User: The target is ferritin from unclassified Elusimicrobiota: MLDKKLEKALGEQVVKEFYSAYLYLAMAGWFEEQVLPGLAKWMRTQAQEEGCHALMFFNYLCEKGVQPVLGAIDAPPAKFKSVTEVFRQVVEHERAVTASIHKIADLAVELRDHATKQALEWFIAEQVEEEASAEAMLRQAQRLEGDKALFLLDKEAGTRVFTLPAPLTGKI

The starting design is a 68-residue minibinder: NDRDTAEFIFTFFFELFQQQAKNQGDGGDDDDQEERISKKSVKAARRILPGMSEEEIEEIAREFVRAR

Modelled complex:
């Protein structure tokens, strides 16, 4: 039986992960307006991954016999000052998501909920990669803002390919 | 708002299922496969959003498929 505090926190995390997807789609739309289709594809791929993360939290709650109740998803920003600003917001957002996941993990440890703690370890490891990827993109954007070489970053970003997270195989 | 959320969730599932179909080598973008993906996406979206009417999500699905 899932503790009500964990049930609430995990349910809120489903919405936070869908908001991440929503935010990244808004950023992709802005990249399209800037005629940066490779960066747009990179961000659409990220949005798809965040939606998968939300589904993973949703599935875990269902496996624990809890029906998640989802509230509305907030509207994300629609305009950005630069490619650098987009990735600065990505870094800040990913750090906030990491903090949220770590807080749930701490609660699971306090409550001695071993199954929930174990389930969160996939996400804890994933956030290390998410922050590293966001920081790398931010550093490249900072170096290339206003430079014709930004087109090369755009082209390279467009080679990104979506891969279904392994825990969702056969479970979507 | 609720409509915007439903459009986002349906589109997420539609693109996810469409990508999975292509990765499995089905090779089909024919009307029958697209309709199957759309129906599967409606079902999945309703599972996530049980407070939204089936009719609302099905209308979103029809508009999405028609606009493609």
């Amino acid at each position: 039986m899932l503790d009500k505090k964990l049930e609430k926190a995990l349910g809120e995390q489903v919405v936070k992960e869908f908001y991440s997807a929503y935010l990244y789609l808004a950023m992709a739309g802005w990249f399209e307006e800037q005629v940066l289709p490779g960066l747009a594809k990179w961000m659409r791929t990220q949005a798809q991954e965040e939606g998968c993360h939300a589904l993973m939290f949703f599935n875990y709650l269902c496996e624990k016999g809890v029906q998640p109740v989802l509230g509305a998803i907030d509207a994300p920003p629609a305009k950005f000052k630069s490619v650098t600003e987009v990735f600065r917001q990505v870094v800040e957002h990913e750090r906030a998501v990491t903090a949220s996941i770590h807080k749930i993990a701490d609660l699971a440890v306090e409550l001695r909920d071993h199954a929930t703690k174990q389930a969160l370890e996939w996400f804890i490891a994933e956030q290390v990669e998410e922050e590293a990827s966001a920081e790398a993109m931010l550093r490249q954007a900072q170096r290339l803002e206003g430079d014709k070489a930004l087109f090369l970053l755009d082209k390279e970003a467009g080679t990104r390919v979506f891969t279904l997270p392994a825990p969702l195989t056969g479970k979507i | 708002n609720d409509r915007d959320t439903a459009e986002f969730i349906f589109t997420f599932f539609f693109e996810l299922f469409q990508q999975q179909a292509k990765n499995q080598g089905d090779g089909g973008d024919d009307d029958d496969q697209e309709e199957r993906i759309s129906k599967k996406s409606v079902k999945a979206a309703r599972r996530i959003l049980p407070g939204m009417s089936e009719e609302e999500i099905e209308e979103i699905a029809r508009e999405f498929v028609r606009a493609r």

Where do they meet?

Reply: The binder's first helix lies across target helix residues including Phe18, Tyr22, Gln48 and Leu55, and reaches target loop residues Ile73, Phe162 and Ile172. Its second helix meets the target around Phe58. All structures and outcomes here are computed, with no experimental check.

User: What happens with tyrosine in place of the binder's Phe8 and leucine in place of Phe17?

Reply: Phe8 sits among target Phe18, Ala21, Tyr22, Leu25 and Ile73, while Phe17 rests on target Ile172. The pair is predicted to impair binding severely, leaving no reliable placement. A hydroxyl may suit that greasy patch poorly, but either change could be responsible.

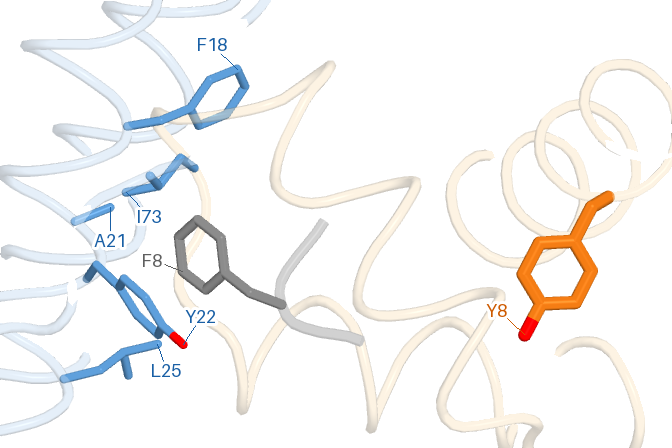
Tyrosine at binder position 8, overlaid on the earlier pose near Phe18, Tyr22 and Ile73, with the old side chain gray, the new orange and the target blue. These views use one predicted model apiece and draw its polar contacts as dashes; the text counts only contacts that most of the models share.

User: And asparagine in place of Glu15, tryptophan in place of Gln19 and leucine in place of Val65?

Reply: In the first helix, Glu15 grazes target Gln48 and Gln19 grazes target Phe162; Val65, in the third, has no lasting target contact. The modelled interface improves, making this the best design so far, and all three changes carry forward. Trp19 lies against target Phe162 and Leu164, while the other two add no contacts and binder Arg47 loses its hydrogen bond to target Asn59. The broad indole covering nonpolar surface is the likeliest explanation, though it isn't tested alone.

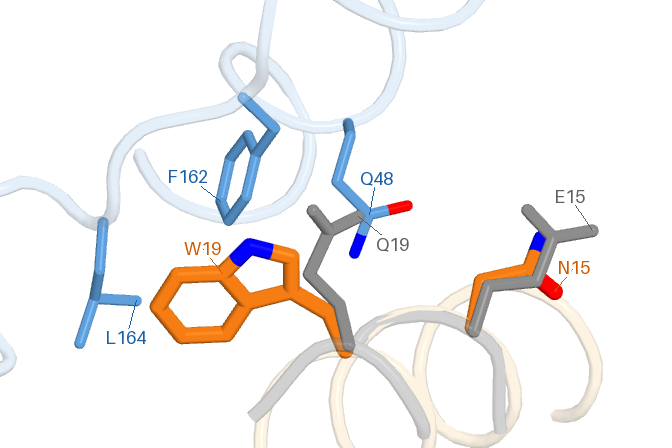
Binder Trp19 and Asn15 beside target Gln48, Phe162 and Leu164.

User: What about phenylalanine in place of Leu16 and tyrosine in place of Phe17?

Reply: Leu16 nestles against target Phe162 and Ile172, and Phe17 now only brushes Ile172. This design is predicted to bind much worse. Phe16 adds target Leu164 and Tyr17 stays marginal, but binder Phe12 trades target Cys52 for Leu55, and binder Gln20 loses Ile172. The bulkier residue at 16 may disturb its neighbours' fit.

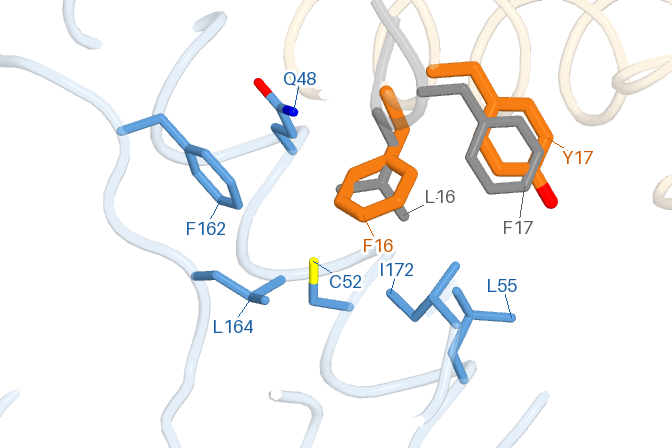
Binder Phe16 and Tyr17 near target Phe162, Leu164 and Ile172.

User: Isoleucine in place of Leu16, with glycine in place of Gln20?

Reply: Both original residues touch target Ile172, and Leu16 also meets Phe162. The changes are predicted to destabilize the complex greatly, and its arrangement becomes uncertain. Isoleucine branches near the backbone and glycine removes a side chain, so both fit and helix stability may suffer.

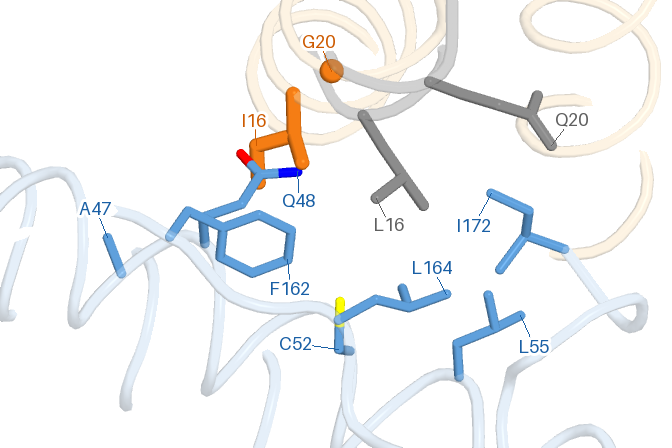
Binder Ile16 and Gly20, overlaid on the earlier pose near target Phe162 and Ile172.

User: How does leucine in place of Phe17 fare with phenylalanine in place of Leu49?

Reply: Phe17 skims target Ile172, and Leu49, in a binder loop, makes no regular target contact. The modelled interface deteriorates sharply, with no dependable pose. Such slight contacts don't explain the loss.

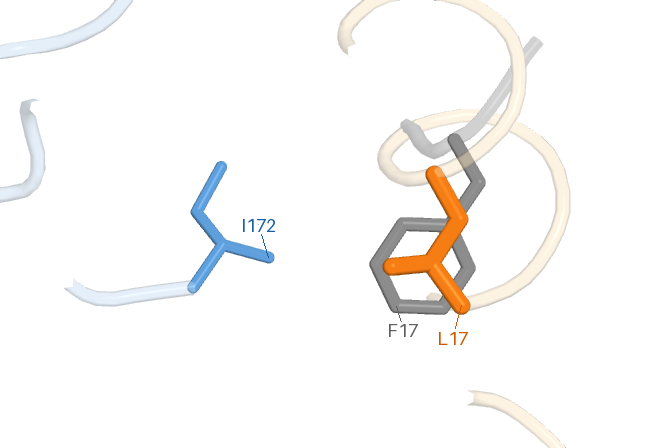
Binder Leu17 with target Ile172.

User: Next, isoleucine in place of Phe13, methionine in place of Trp19 and tyrosine in place of Pro50?

Reply: Phe13 leans on target Leu55, Trp19 covers Phe162 and Leu164, and the loop residue Pro50 just reaches Gln67. Together the changes are predicted to impair binding heavily, and the binder finds no clear position. Losing two aromatic contact surfaces could explain it, as could altering the loop.

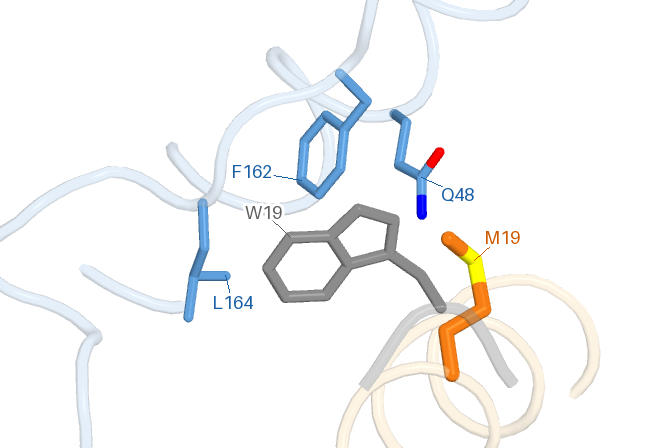
Binder Met19 near target Gln48, Phe162 and Leu164.

User: Suppose isoleucine goes in place of both Leu16 and Arg47, and phenylalanine in place of Ile48?

Reply: Leu16 meets target Phe162 and Ile172. In the binder's second helix, Arg47 and Ile48 flank target Phe58, with Ile48 also touching Leu70. The design is predicted to bind far worse and has no trustworthy pose. Everything stays or becomes nonpolar, so shape may matter as much as greasiness.

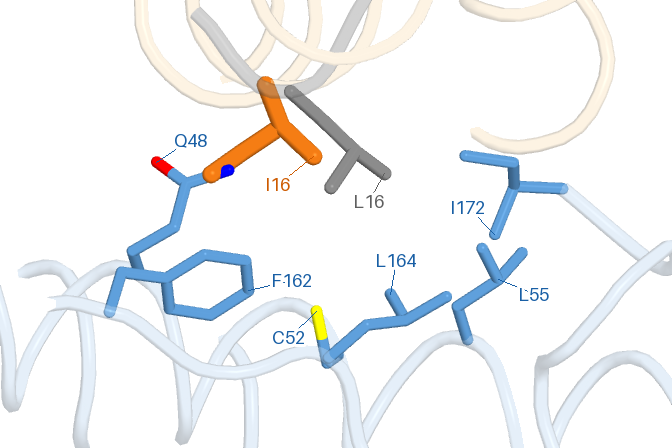
Binder Ile16, overlaid on the earlier pose near target Leu55, Phe162 and Ile172.

User: What of glutamate in place of Phe8 and alanine in place of Phe17?

Reply: Phe8 occupies the patch around target Phe18 and Tyr22; Phe17 is at the edge of Ile172. A large destabilization of the complex is predicted, with its geometry unresolved. Burying a charge at position 8 is probably costly, though alanine may contribute.

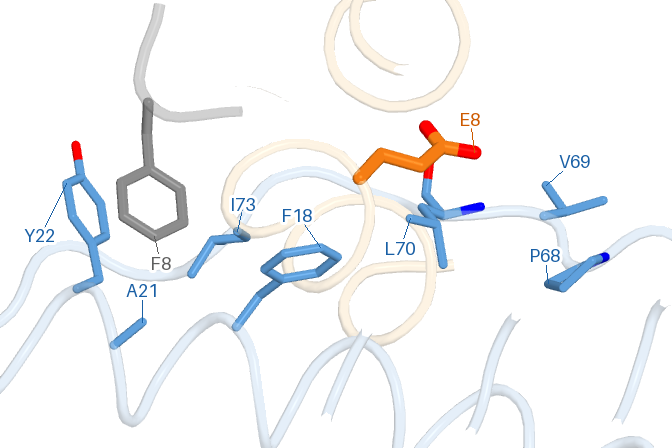
Binder Glu8, overlaid on the earlier pose near target Phe18, Tyr22 and Ile73.

User: Glycine in place of Asn15, phenylalanine in place of Leu16 and leucine in place of the binder's Ile48?

Reply: Asn15 grazes target Gln48, Leu16 touches Phe162 and Ile172, and Ile48 touches Phe58 and Leu70. Here the modelled interface deteriorates badly, and no placement is convincing. Phe16 again accompanies a loss, but glycine could also loosen the helix.

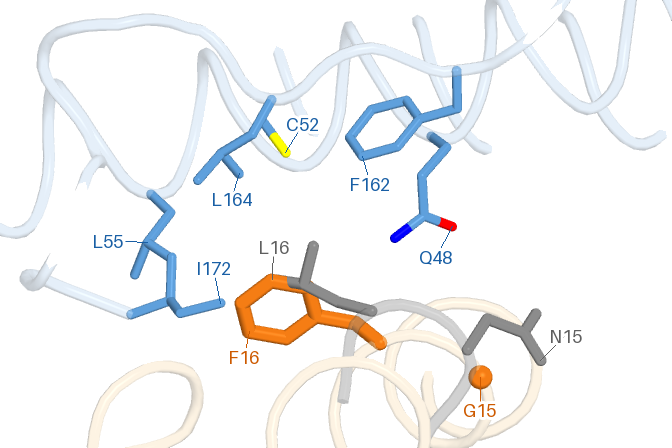
Binder Phe16 and Gly15, overlaid on the earlier pose near target Gln48, Phe162 and Ile172.

User: How about glutamate in place of Asp4, alanine in place of Phe8 and valine in place of Phe17?

Reply: Asp4 brushes target Tyr22, Phe8 fills the adjoining patch, and Phe17 skims Ile172. These changes are predicted to impair binding drastically, with no settled pose. Alanine may be too small for that patch, though its effect isn't separated from the others.

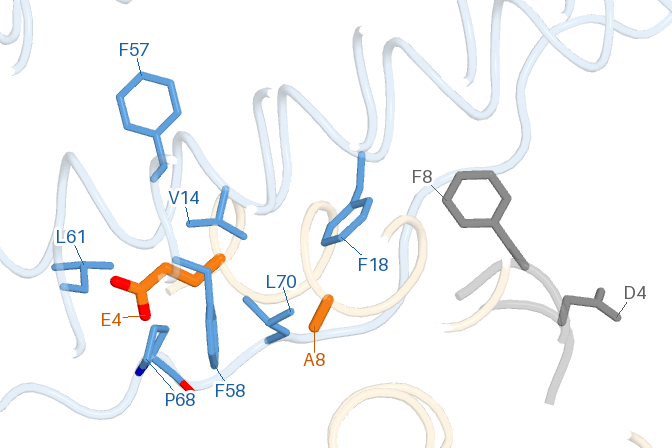
Binder Ala8 and Glu4, overlaid on the earlier pose near target Phe18, Phe58 and Leu70.

User: And tyrosine in place of Phe17, histidine in place of Trp19 and alanine in place of Ser41?

Reply: Phe17 lightly touches target Ile172, Trp19 spans Phe162 and Leu164, and Ser41 has no persistent target partner. Predicted binding is about unchanged, so the changes aren't kept. His19 retains only Phe162, but Tyr17 rests on Ile172 and hydrogen-bonds to its backbone, and binder Phe12 gains a backbone hydrogen bond to target Gln48. These gains may offset the smaller ring.

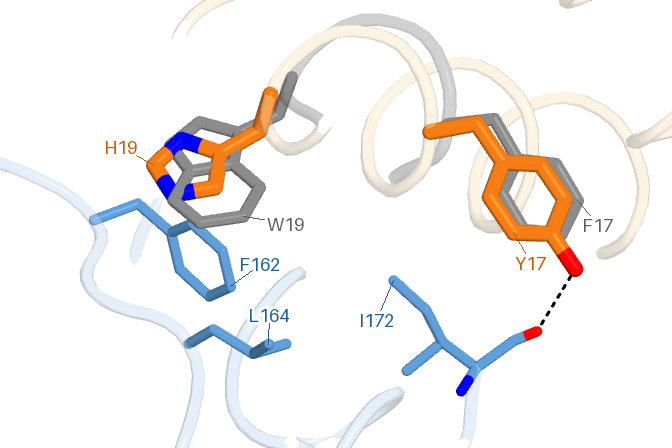
Binder His19 and Tyr17 with target Phe162, Leu164 and Ile172.

User: What does glutamate in place of the binder's Ile48 do, with glutamine in place of Leu49?

Reply: Ile48 sits against target Phe58 and Leu70, while Leu49 has no regular target contact. The pair is predicted to destabilize the complex severely, leaving the pose in doubt. A carboxylate probably suits those nonpolar partners poorly, and losing Leu49 might affect the binder's fold.

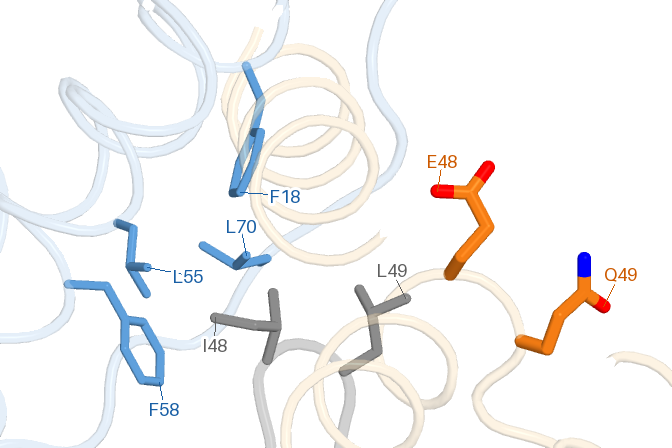
Binder Glu48 and Gln49, overlaid on the earlier pose near target Phe58 and Leu70.

User: Glutamate in place of Asn15, and isoleucine in place of Gln33?

Reply: Asn15 just reaches target Gln48, and Gln33 doesn't consistently touch the target. The modelled interface holds about steady, and neither change is retained. Glu15 also only grazes Gln48, and Ile33 adds no contact. Since this restores the original glutamate, position 15 probably contributed little to the earlier gain.

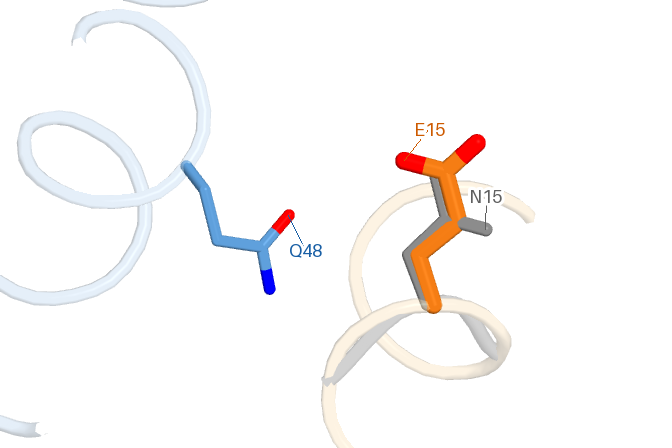
Binder Glu15 beside target Gln48.

User: What about histidine in place of Trp19 with lysine in place of Arg46?

Reply: Trp19 covers target Phe162 and Leu164; Arg46 has no lasting target contact. This design is predicted to bind much worse. The binder shifts, His19 touches only Phe162, and Lys46 finds no partner. His19 was tolerated alongside Tyr17 and Ala41, so compensation may be missing here, or Arg46 may matter indirectly.

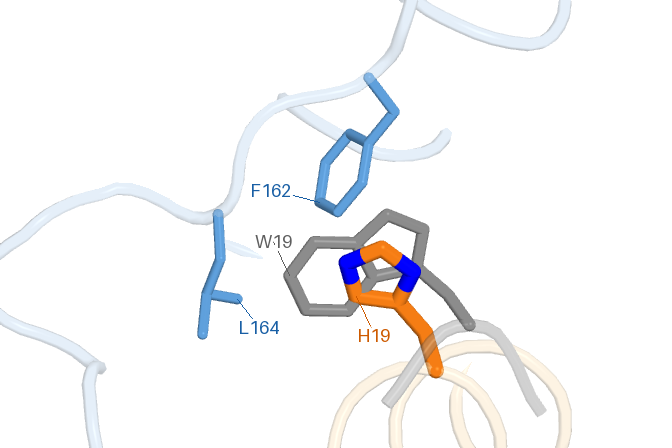
Binder His19 with target Phe162 and Leu164.

User: Now glutamate in place of Phe12, phenylalanine in place of Leu16 and leucine in place of Pro50?

Reply: Phe12 lies centrally, against target Phe18, Gln48, Gly51 and Cys52. Leu16 meets Phe162 and Ile172, and Pro50 brushes Gln67. The modelled interface deteriorates greatly, with no credible pose. Glycine's missing side chain leaves room for a ring, and a charge probably fills that space poorly, although the other changes confound this.

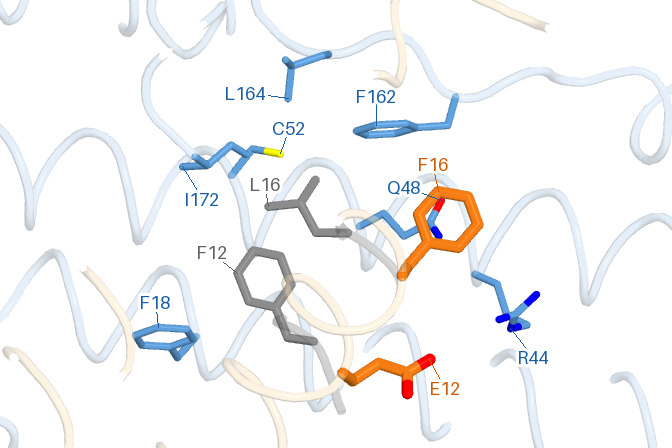
Binder Phe16 and Glu12 near target Phe18, Gln48, Cys52 and Phe162.

User: Serine in place of Thr5, and arginine in place of the binder's Ile48?

Reply: Thr5 touches target Ile73 and hydrogen-bonds to its backbone; Ile48 meets Phe58 and Leu70. The changes are predicted to impair binding by a wide margin. Ser5 keeps both interactions and adds target Ala72, while Arg48 leaves its nonpolar partners to hydrogen-bond with the backbone of target Ile172. That bond, and new contacts from binder Ile9 and Phe13, apparently don't replace the lost packing.

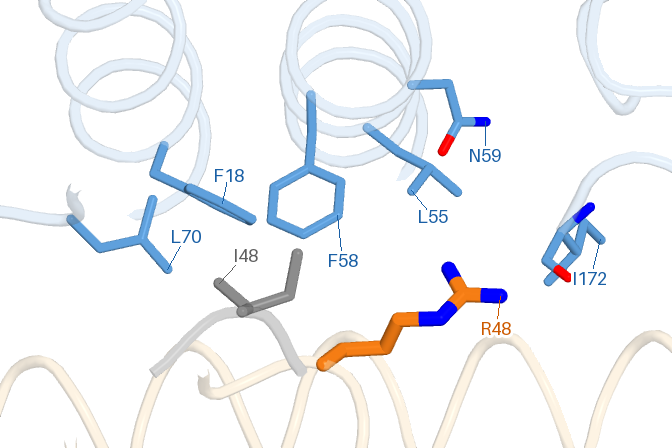
Binder Arg48 with target Phe58, Leu70 and Ile172.

User: How do glycine in place of Asp4, methionine in place of Ile9 and glutamate in place of Trp19 fare?

Reply: Asp4 grazes target Tyr22, Ile9 touches Phe18, and Trp19 covers Phe162 and Leu164. The design is predicted to bind worse. Gly4 and Met9 keep the same partners, but Glu19 loses Leu164. Despite new hydrogen bonds elsewhere, binder Thr5, Phe12 and Gln20 lose packing against target Ile73, Phe18 and Ile172, respectively. Reduced nonpolar coverage is a plausible cause.

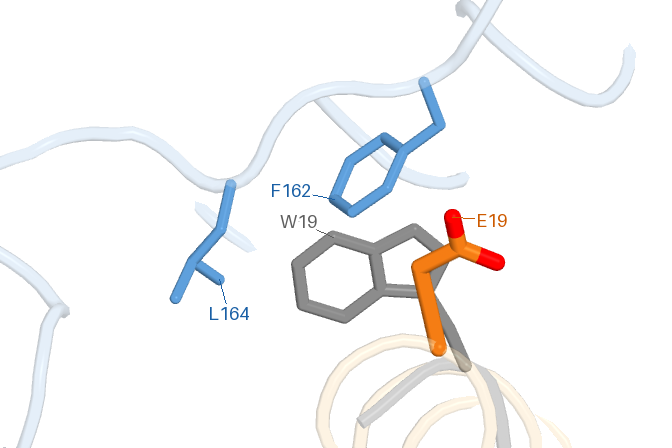
Binder Glu19 with target Phe162 and Leu164.

User: What happens with leucine in place of Phe8 and arginine in place of Lys40?

Reply: Phe8 contacts target Phe18, Ala21, Tyr22, Leu25 and Ile73, while Lys40, in the second helix, has no stable target partner. The pair is predicted to stabilize the complex, and both carry forward in the best design so far. Leu8 keeps just Phe18 and Tyr22, and Arg40 hydrogen-bonds to the backbone of target Ile172. Binder Phe12 trades target Phe18 for Leu55 and gains a backbone hydrogen bond to Gln48. Leucine may let the helix settle differently, or arginine's bond may drive the gain.

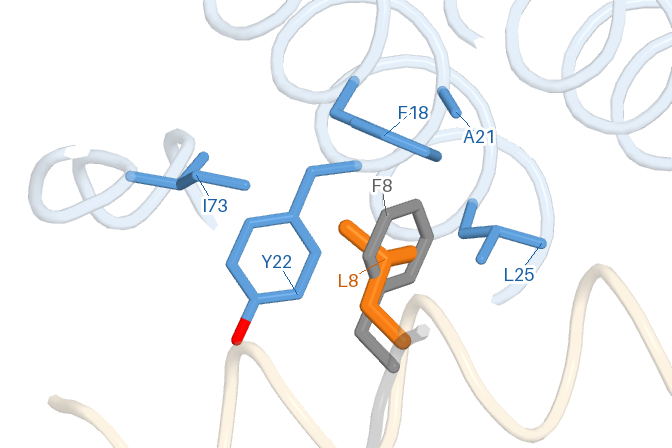
Binder Leu8 near target Phe18, Ala21, Tyr22, Leu25 and Ile73.

User: And glutamine in place of Ala6, arginine in place of Gln20 and alanine in place of Arg66?

Reply: Only Gln20 regularly touches the target, at Ile172. The trio is predicted to impair binding severely, and no reliable arrangement emerges. Arg20 might crowd the region where binder Arg40 meets Ile172, but the contacts don't establish a cause.

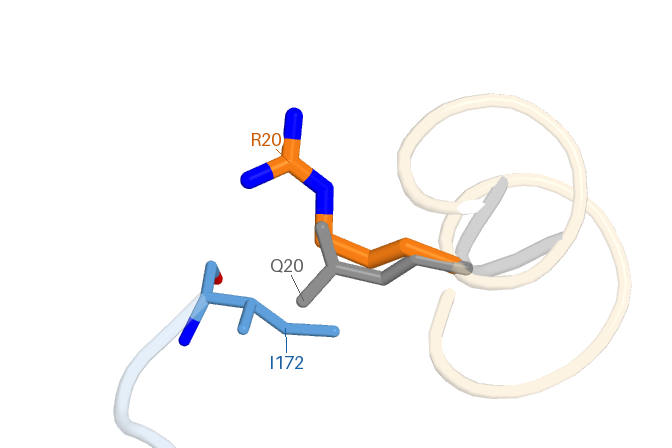
Binder Arg20 with target Ile172.

User: Which design is best overall?

Reply: The one carrying Leu8, Asn15, Trp19, Arg40 and Leu65. It is predicted to bind far better than the start, with a confidently modelled interface.

Its sequence is: NDRDTAELIFTFFFNLFQWQAKNQGDGGDDDDQEERISKRSVKAARRILPGMSEEEIEEIAREFLRAR

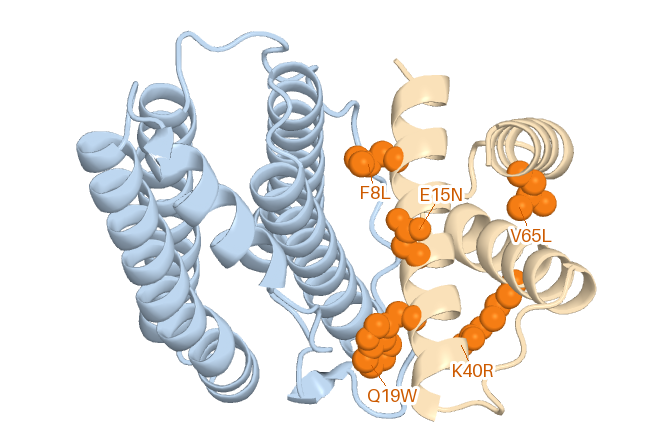
The final complex, with the target pale blue, the binder pale orange and side chains that differ from the start as orange spheres.

User: What does this target want from a binder?

Reply: The predictions favor a largely nonpolar helix face: leucine at 8 against target Phe18 and Tyr22, phenylalanines at 12 and 13 by target Leu55, leucine at 16 against target Phe162 and Ile172, and tryptophan at 19 over target Phe162 and Leu164. Binder Thr5 and Ile9 extend this face to target Ile73 and Phe18. Around target Ile172, they favor an aromatic residue at 17, glutamine at 20 and arginine at 40 reaching the backbone. Binder Arg47 and Ile48 cover target Phe58.

They disfavor charges at binder positions 8, 12, 19 and 48, reshaping Leu16, and removing the ring at 17. Because changes always come in groups, these single-position preferences remain inferences.